# Designing a minibinder for a DUF6935 domain-containing protein

The target is a DUF6935 domain-containing protein from Erysipelotrichia bacterium.

Target sequence: MEKTFTYEKIPQNVEELKALSNLHDEYEVASLVVLVLAAYEHNVEEMINMYDYLNGPSEVSRYQRQFIDDRLKGKEYVARSYFNGTSPENNYTPEIPYSITVRDNPYSYDQEGYVTLFITSSGADSDRKVQLRKKGDQYFLWECYLWPDIRIPVKDDPWA

Starting binder: QDFASFTSERALFQFHERLAEEGDVEAGERALQQVGDALRASGSPFSDEEVDILIEFMLRMLRQ

Structure prediction before any mutation:
Amino acid sequence: MEKTFTYEKIPQNVEELKALSNLHDEYEVASLVVLVLAAYEHNVEEMINMYDYLNGPSEVSRYQRQFIDDRLKGKEYVARSYFNGTSPENNYTPEIPYSITVRDNPYSYDQEGYVTLFITSSGADSDRKVQLRKKGDQYFLWECYLWPDIRIPVKDDPWA
Amino acid sequence: QDFASFTSERALFQFHERLAEEGDVEAGERALQQVGDALRASGSPFSDEEVDILIEFMLRMLRQ
Repeated sequence: MEKTFTYEKIPQNVEELKALSNLHDEYEVASLVVLVLAAYEHNVEEMINMYDYLNGPSEVSRYQRQFIDDRLKGKEYVARSYFNGTSPENNYTPEIPYSITVRDNPYSYDQEGYVTLFITSSGADSDRKVQLRKKGDQYFLWECYLWPDIRIPVKDDPWA
Repeated sequence: QDFASFTSERALFQFHERLAEEGDVEAGERALQQVGDALRASGSPFSDEEVDILIEFMLRMLRQ
């Protein structure tokens, strides 16, 4: 199964993020992880606040904050690569409204209380994933695996 | 401790925090390499690429 979500803008803070979803649909929550990562290049502190909101009861530690910086600072295209219509050739520049497609596989629900969903990066040969954890009727980010190497934009590649 | 039991970023970063507090950089580096090897060898939720970026990051932080 796959679902596509469209958003008119990248949320600028937790209140705008809350307005986009009640966190009941795990596919929608997975798509929000992409939106929140994409907010890094606009406002790092608000991105961290929104990422912490998606984590729910789990805290974003100092080391997790440093890891996010290590993966995204100077590499903001990594987040953009998960939007439909992006490629290394267009500097991973999505059209507005932003569009994100989320997929499952036969194993997505194998662990009780968790779900693993997949998102295609236009800069990778294989889908990347997020794991969500259910609390009541809501889903929260448990583990984010959207960080692995994404091909650099053509404009930055000296061998392109 | 069973190194393959680190099945989340939170668990890994808590372990790294403890290694940093102990202050023995060489022992900490060996422990992190053993964790990486165990996670790649087991059926962990991390892909090899994810293990590589996590271990590389934690080694860099340990050395500073």

All structures here, and all verdicts on whether binding rises, falls or holds, are computed rather than measured.

## Step 1: F57Y

Problem: What does F57Y, in the binder's third helix, do to the starting design?

Solution: Predicted binding is weaker, so the start remains the incumbent, the best design so far. Neither version docks convincingly, leaving no reliable contacts to explain the result.

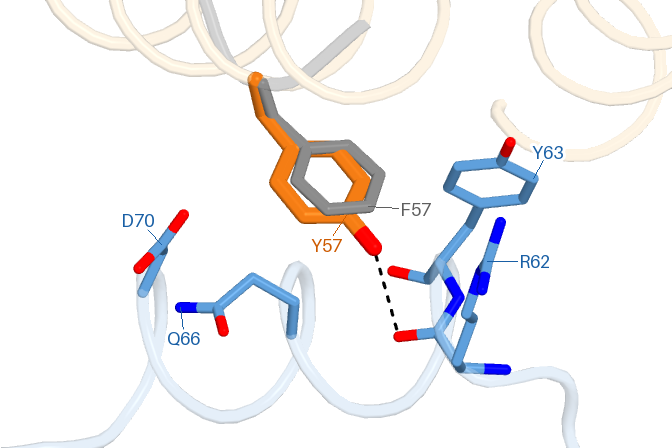
F57Y near target R62, Y63, Q66 and D70, with the old binder overlaid on the new pose, the old side chain gray, the new one orange and target residues blue. The close-ups each come from a single predicted structure, whose polar contacts are dashed; some don't hold up in repeat predictions, and the text doesn't count them.

## Step 2: A20I

Problem: How does A20I, a bulkier side chain in the binder's first helix, fare?

Solution: It comes out behind in the prediction and is dropped. The binder's placement is still too uncertain to say why.

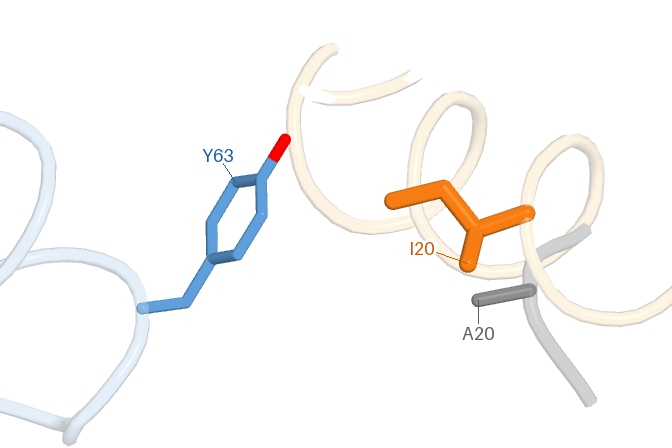
A20I beside target Y63.

## Step 3: E9Q

Problem: What follows when E9Q removes a negative charge from the first helix?

Solution: Predicted affinity is much higher, and this design becomes the incumbent. The binder now has a credible pose. The backbone of its Q9 hydrogen-bonds to target E143, and the side chain to the backbone of target C144. A neutral amide probably suits this strand because it can donate hydrogen bonds without being repelled by E143.

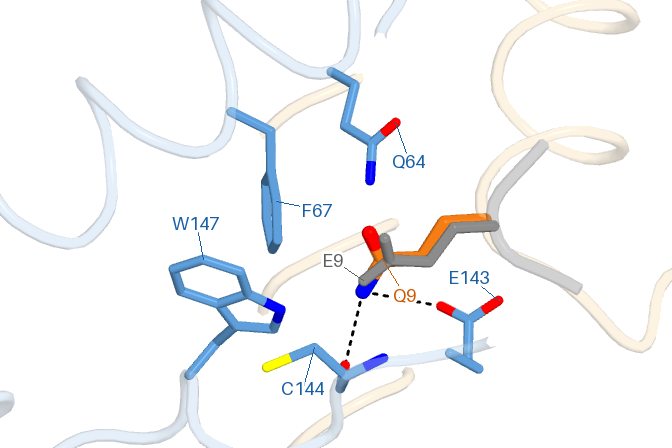
E9Q with target Q64, F67, E143, C144 and W147.

## Step 4: Q9N

Problem: What is the effect of Q9N, which shortens that side chain by one carbon?

Solution: The binder is far less likely to bind, by the model, so Q9 stays. N9 keeps the backbone bond to target E143, but its side chain now bonds to and rests against E143 instead of reaching target C144. Length appears to matter along with chemistry.

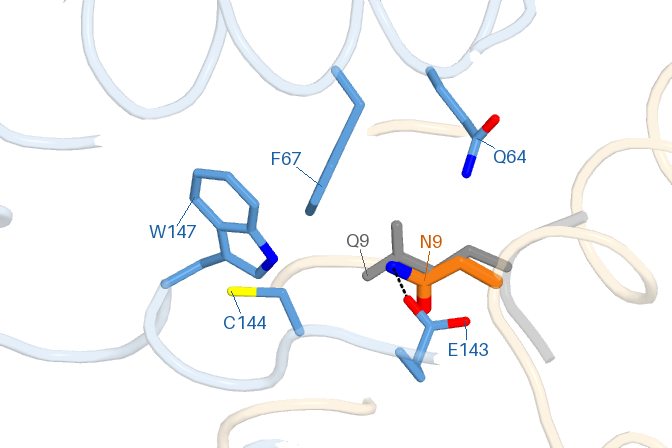
Q9N with target Q64, F67, E143, C144 and W147.

## Step 5: H16F

Problem: How does the prediction respond to H16F in the first helix?

Solution: It comes out far ahead and is carried forward. Both rings lie against target Y63, but the more hydrophobic phenylalanine plausibly makes a better partner for that aromatic surface. Elsewhere, binder Q9 gains contact with target Y145 and binder R10 adds a backbone hydrogen bond to target E143, while binder E50 leaves target P148.

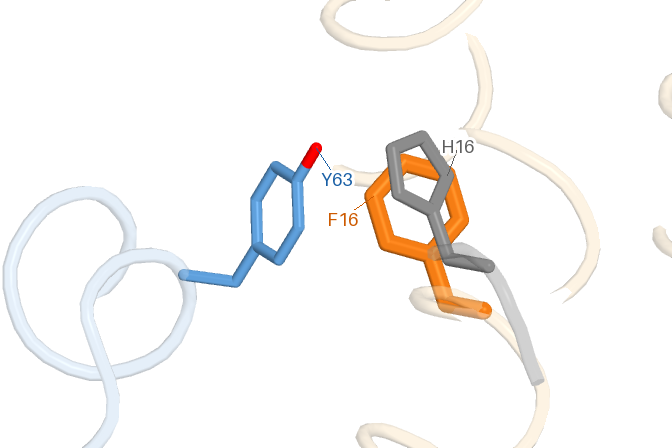
H16F beside target Y63.

## Step 6: R10L/F13W

Problem: What happens with R10L/F13W, both in the first helix?

Solution: Predicted affinity is lower, and the incumbent stands. Binder L10 still touches target W142 and keeps the backbone bond to E143. It lacks arginine's salt bridge to target E143 and its hydrogen bonds to S58 and the W142 backbone. Binder W13 meets target Y63, Q64 and F67, as F13 does. The lost polar contacts are a likely cause, though neither substitution is tested alone.

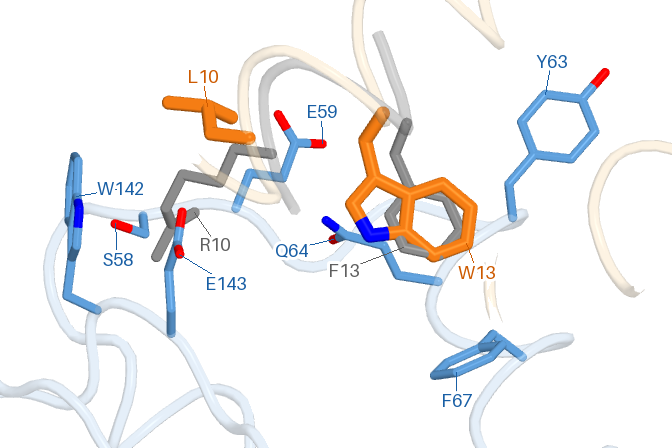
R10L/F13W with target S58, E59, Y63, Q64, F67, W142 and E143.

## Step 7: E49N

Problem: How does E49N, in the third helix, compare with the incumbent?

Solution: It falls far behind in the prediction and is discarded. Binder E49 forms a salt bridge with target R128 and leans on P148. The shorter, neutral asparagine loses the bridge and only grazes the proline, suggesting that this site needs charge, reach or both.

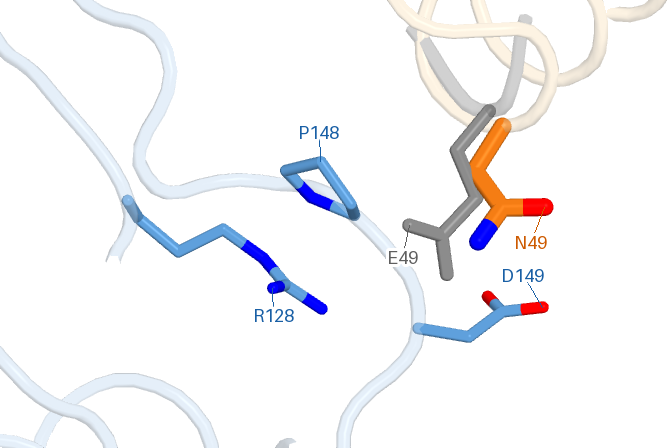
E49N with target R128, P148 and D149.

## Step 8: Q14A

Problem: What does trimming a first-helix side chain with Q14A do?

Solution: Predicted binding is essentially unchanged, and Q14 is retained. Neither side chain has a lasting contact with the target. Binder M61 loses touch with target Y63, at no evident cost.

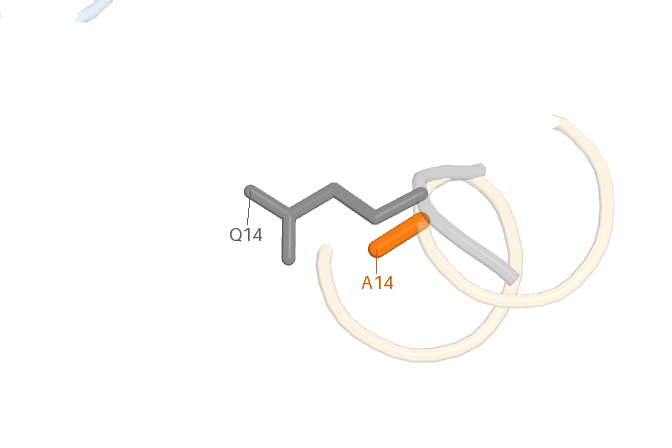
Q14A, with no target residue near enough to draw.

## Step 9: Q9E

Problem: What does Q9E do now that the binder carries F16?

Solution: Predicted binding is much weaker, so the incumbent holds. Binder E9 keeps its backbone bond to target E143 but puts a negative charge beside that acid, and loses the contacts with target C144 and Y145. Binder R10 also loses its salt bridge to E143. Repulsion probably unsettles the whole patch.

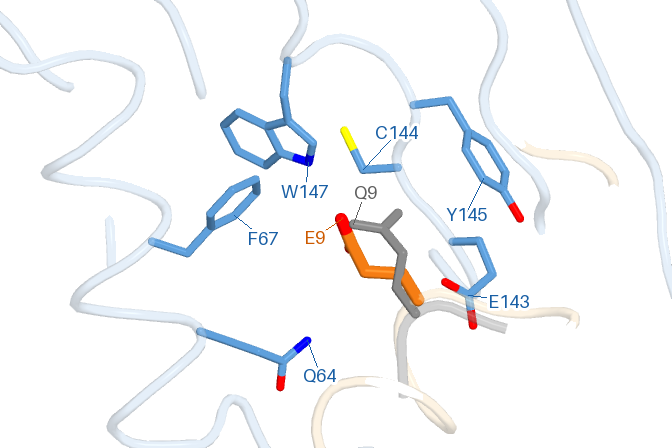
Q9E with target Q64, F67, E143, C144, Y145 and W147.

## Step 10: F13S

Problem: Where does F13S, a small polar side chain in the first helix, leave the design?

Solution: The model rates it far less likely to bind, and F13 stays. The binder's phenylalanine spans target Y63, Q64 and F67, whereas serine reaches only Y63. Binder F57 gains contact with Y63, but binder E17 loses it, and binder E49 parts from target R128 and P148. The large ring seems to seat the binder as a whole.

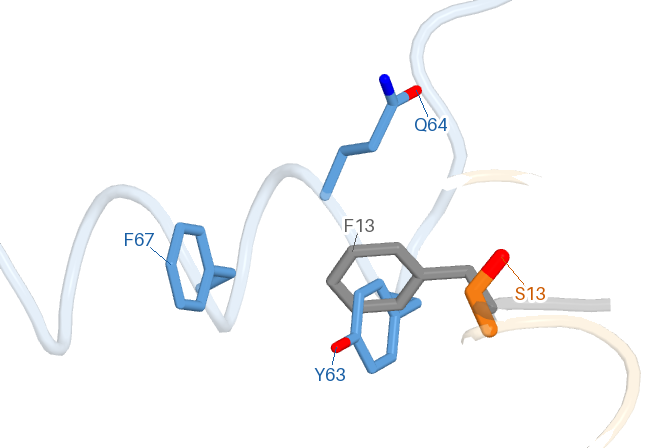
F13S with target Y63, Q64 and F67.

## Step 11: Q9K/F57L

Problem: What comes of Q9K/F57L, which alters the first and third helices?

Solution: The pair comes out far behind in the prediction and is dropped. Binder K9 keeps the bond to target C144, touches F67 and forms a salt bridge with E143, but leaves Y145. Binder R10 loses its own bridge and backbone bond to E143, so the lysine may be competing with it. Binder L57 keeps target Q66 and F67 but misses D70, and binder F13 loses F67. New contacts, including a salt bridge from binder E49 to target R71, evidently do not compensate. Neither substitution can be blamed alone.

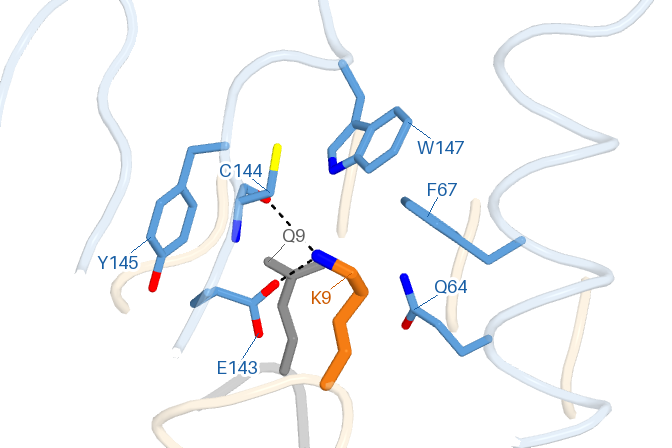
Q9K with target Q64, F67, E143, C144, Y145 and W147.

## Step 12: F57Y

Problem: How does F57Y fare in the present incumbent?

Solution: Predicted affinity is much lower, so F57 remains. Binder Y57 keeps the contacts with target Q66, F67 and D70 and even adds a hydrogen bond to the Y63 backbone, while binder M61 loses Y63. These contacts do not explain so large a drop, though burying a hydroxyl may be costly.

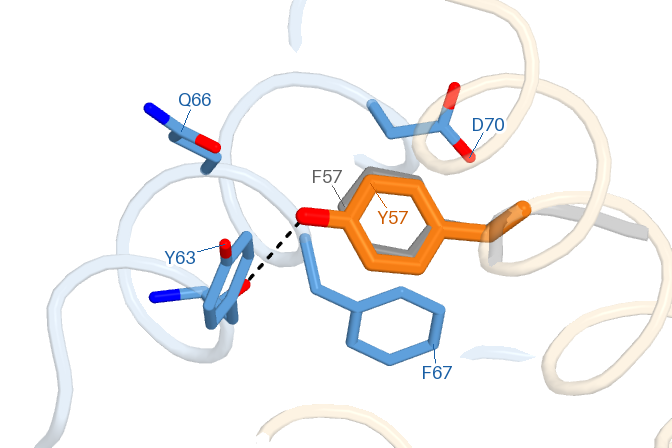
F57Y with target Y63, Q66, F67 and D70.

## Step 13: Q34E

Problem: What is the effect of Q34E, which adds a negative charge to the second helix?

Solution: The prediction is about level, and the incumbent is kept. Neither residue engages the target consistently, which probably explains the tolerance.

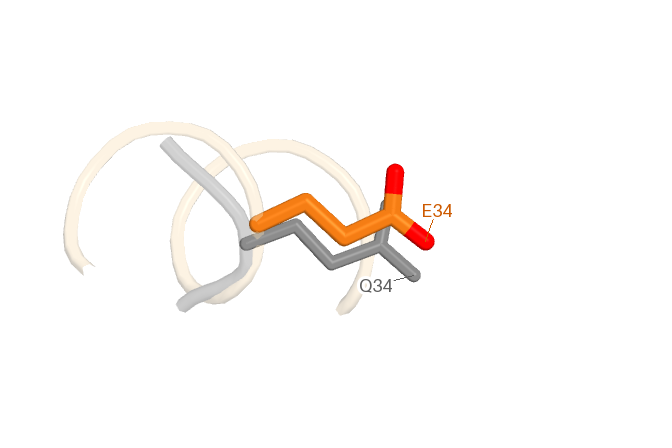
Q34E, with no target residue close enough to show.

## Step 14: F6I/E50D

Problem: What results from F6I/E50D, in the binder's opening loop and third helix?

Solution: Predicted binding is stronger, and both substitutions enter the incumbent. Binder position 6 has no persistent target contact in either form, and binder D50 rests on target Y145 as E50 does. Binder M61 loses target Y63. The contacts offer no clear reason for the gain, and neither substitution can claim it alone.

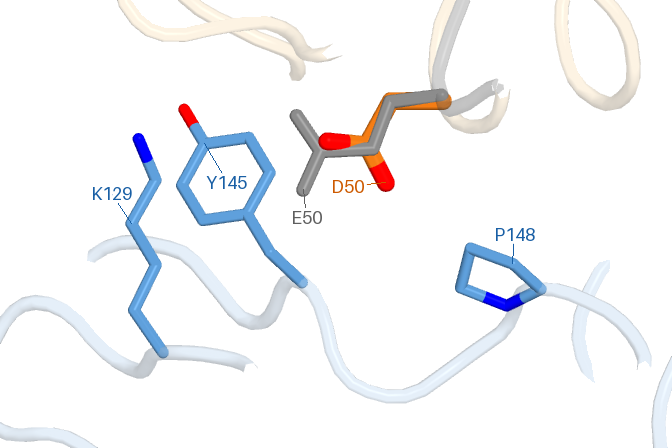
E50D with target K129, Y145 and P148.

## Step 15: Q9E/D50E

Problem: What happens when Q9E/D50E restores the binder's original residues at these positions?

Solution: The design is less likely to bind, by the model, and is set aside. Binder E9 again puts a like charge near target E143 and loses C144 and Y145. Binder E50 touches target P148 as well as Y145, and binder M61 gains target Q66. Step 9 makes Q9E the likely culprit, but the share of D50E is unknown.

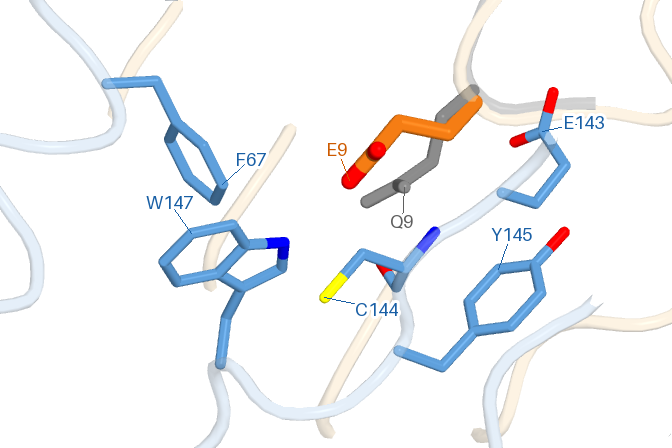
Q9E with target F67, E143, C144, Y145 and W147.

## Step 16: S44T/P45M

Problem: How does S44T/P45M, in the loop before the third helix, perform?

Solution: Predicted affinity holds about steady, so the incumbent stays. Binder position 44 remains free of stable target contacts. Binder M45 keeps the backbone bond to target K129 and adds packing against K129, Q131 and Y145. Those gains may be offset as binder S8 leaves target E143 and binder A20 leaves target Y63.

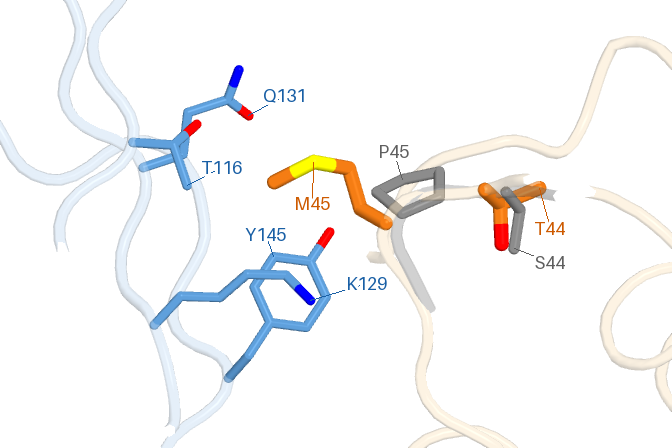
S44T/P45M with target T116, K129, Q131 and Y145.

## What this target wants

The best design comes from step 14 and carries F6I/E9Q/H16F/E50D. It finishes far ahead of the start in the prediction, with a confidently modelled interface.

Final binder: QDFASITSQRALFQFFERLAEEGDVEAGERALQQVGDALRASGSPFSDEDVDILIEFMLRMLRQ

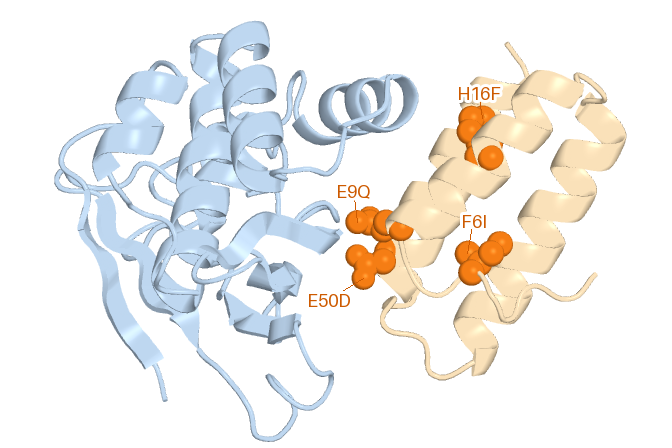
The final complex, with the target pale blue, the binder pale orange and side chains that differ from the start as orange spheres.

Along the target strand bearing W142, E143 and C144, the predictions favor glutamine at binder position 9, neutral and long enough to reach the C144 backbone. Beside it, they favor keeping binder R10 paired with target E143.

Against the target helix bearing Y63 and F67, they favor phenylalanine at binder positions 13, 16 and 57. Binder I53 and L54 add hydrophobic packing on target F67, and binder R60 pairs with target D70, although these three positions are untested. Binder position 49 does best as glutamate, facing target R128. I6 and D50 are favored as a pair, while positions 14, 34, 44 and 45 tolerate the substitutions tried.

The predictions argue against glutamate or asparagine at binder position 9, serine at 13, asparagine at 49 and tyrosine at 57, and against the pairs R10L/F13W and Q9K/F57L.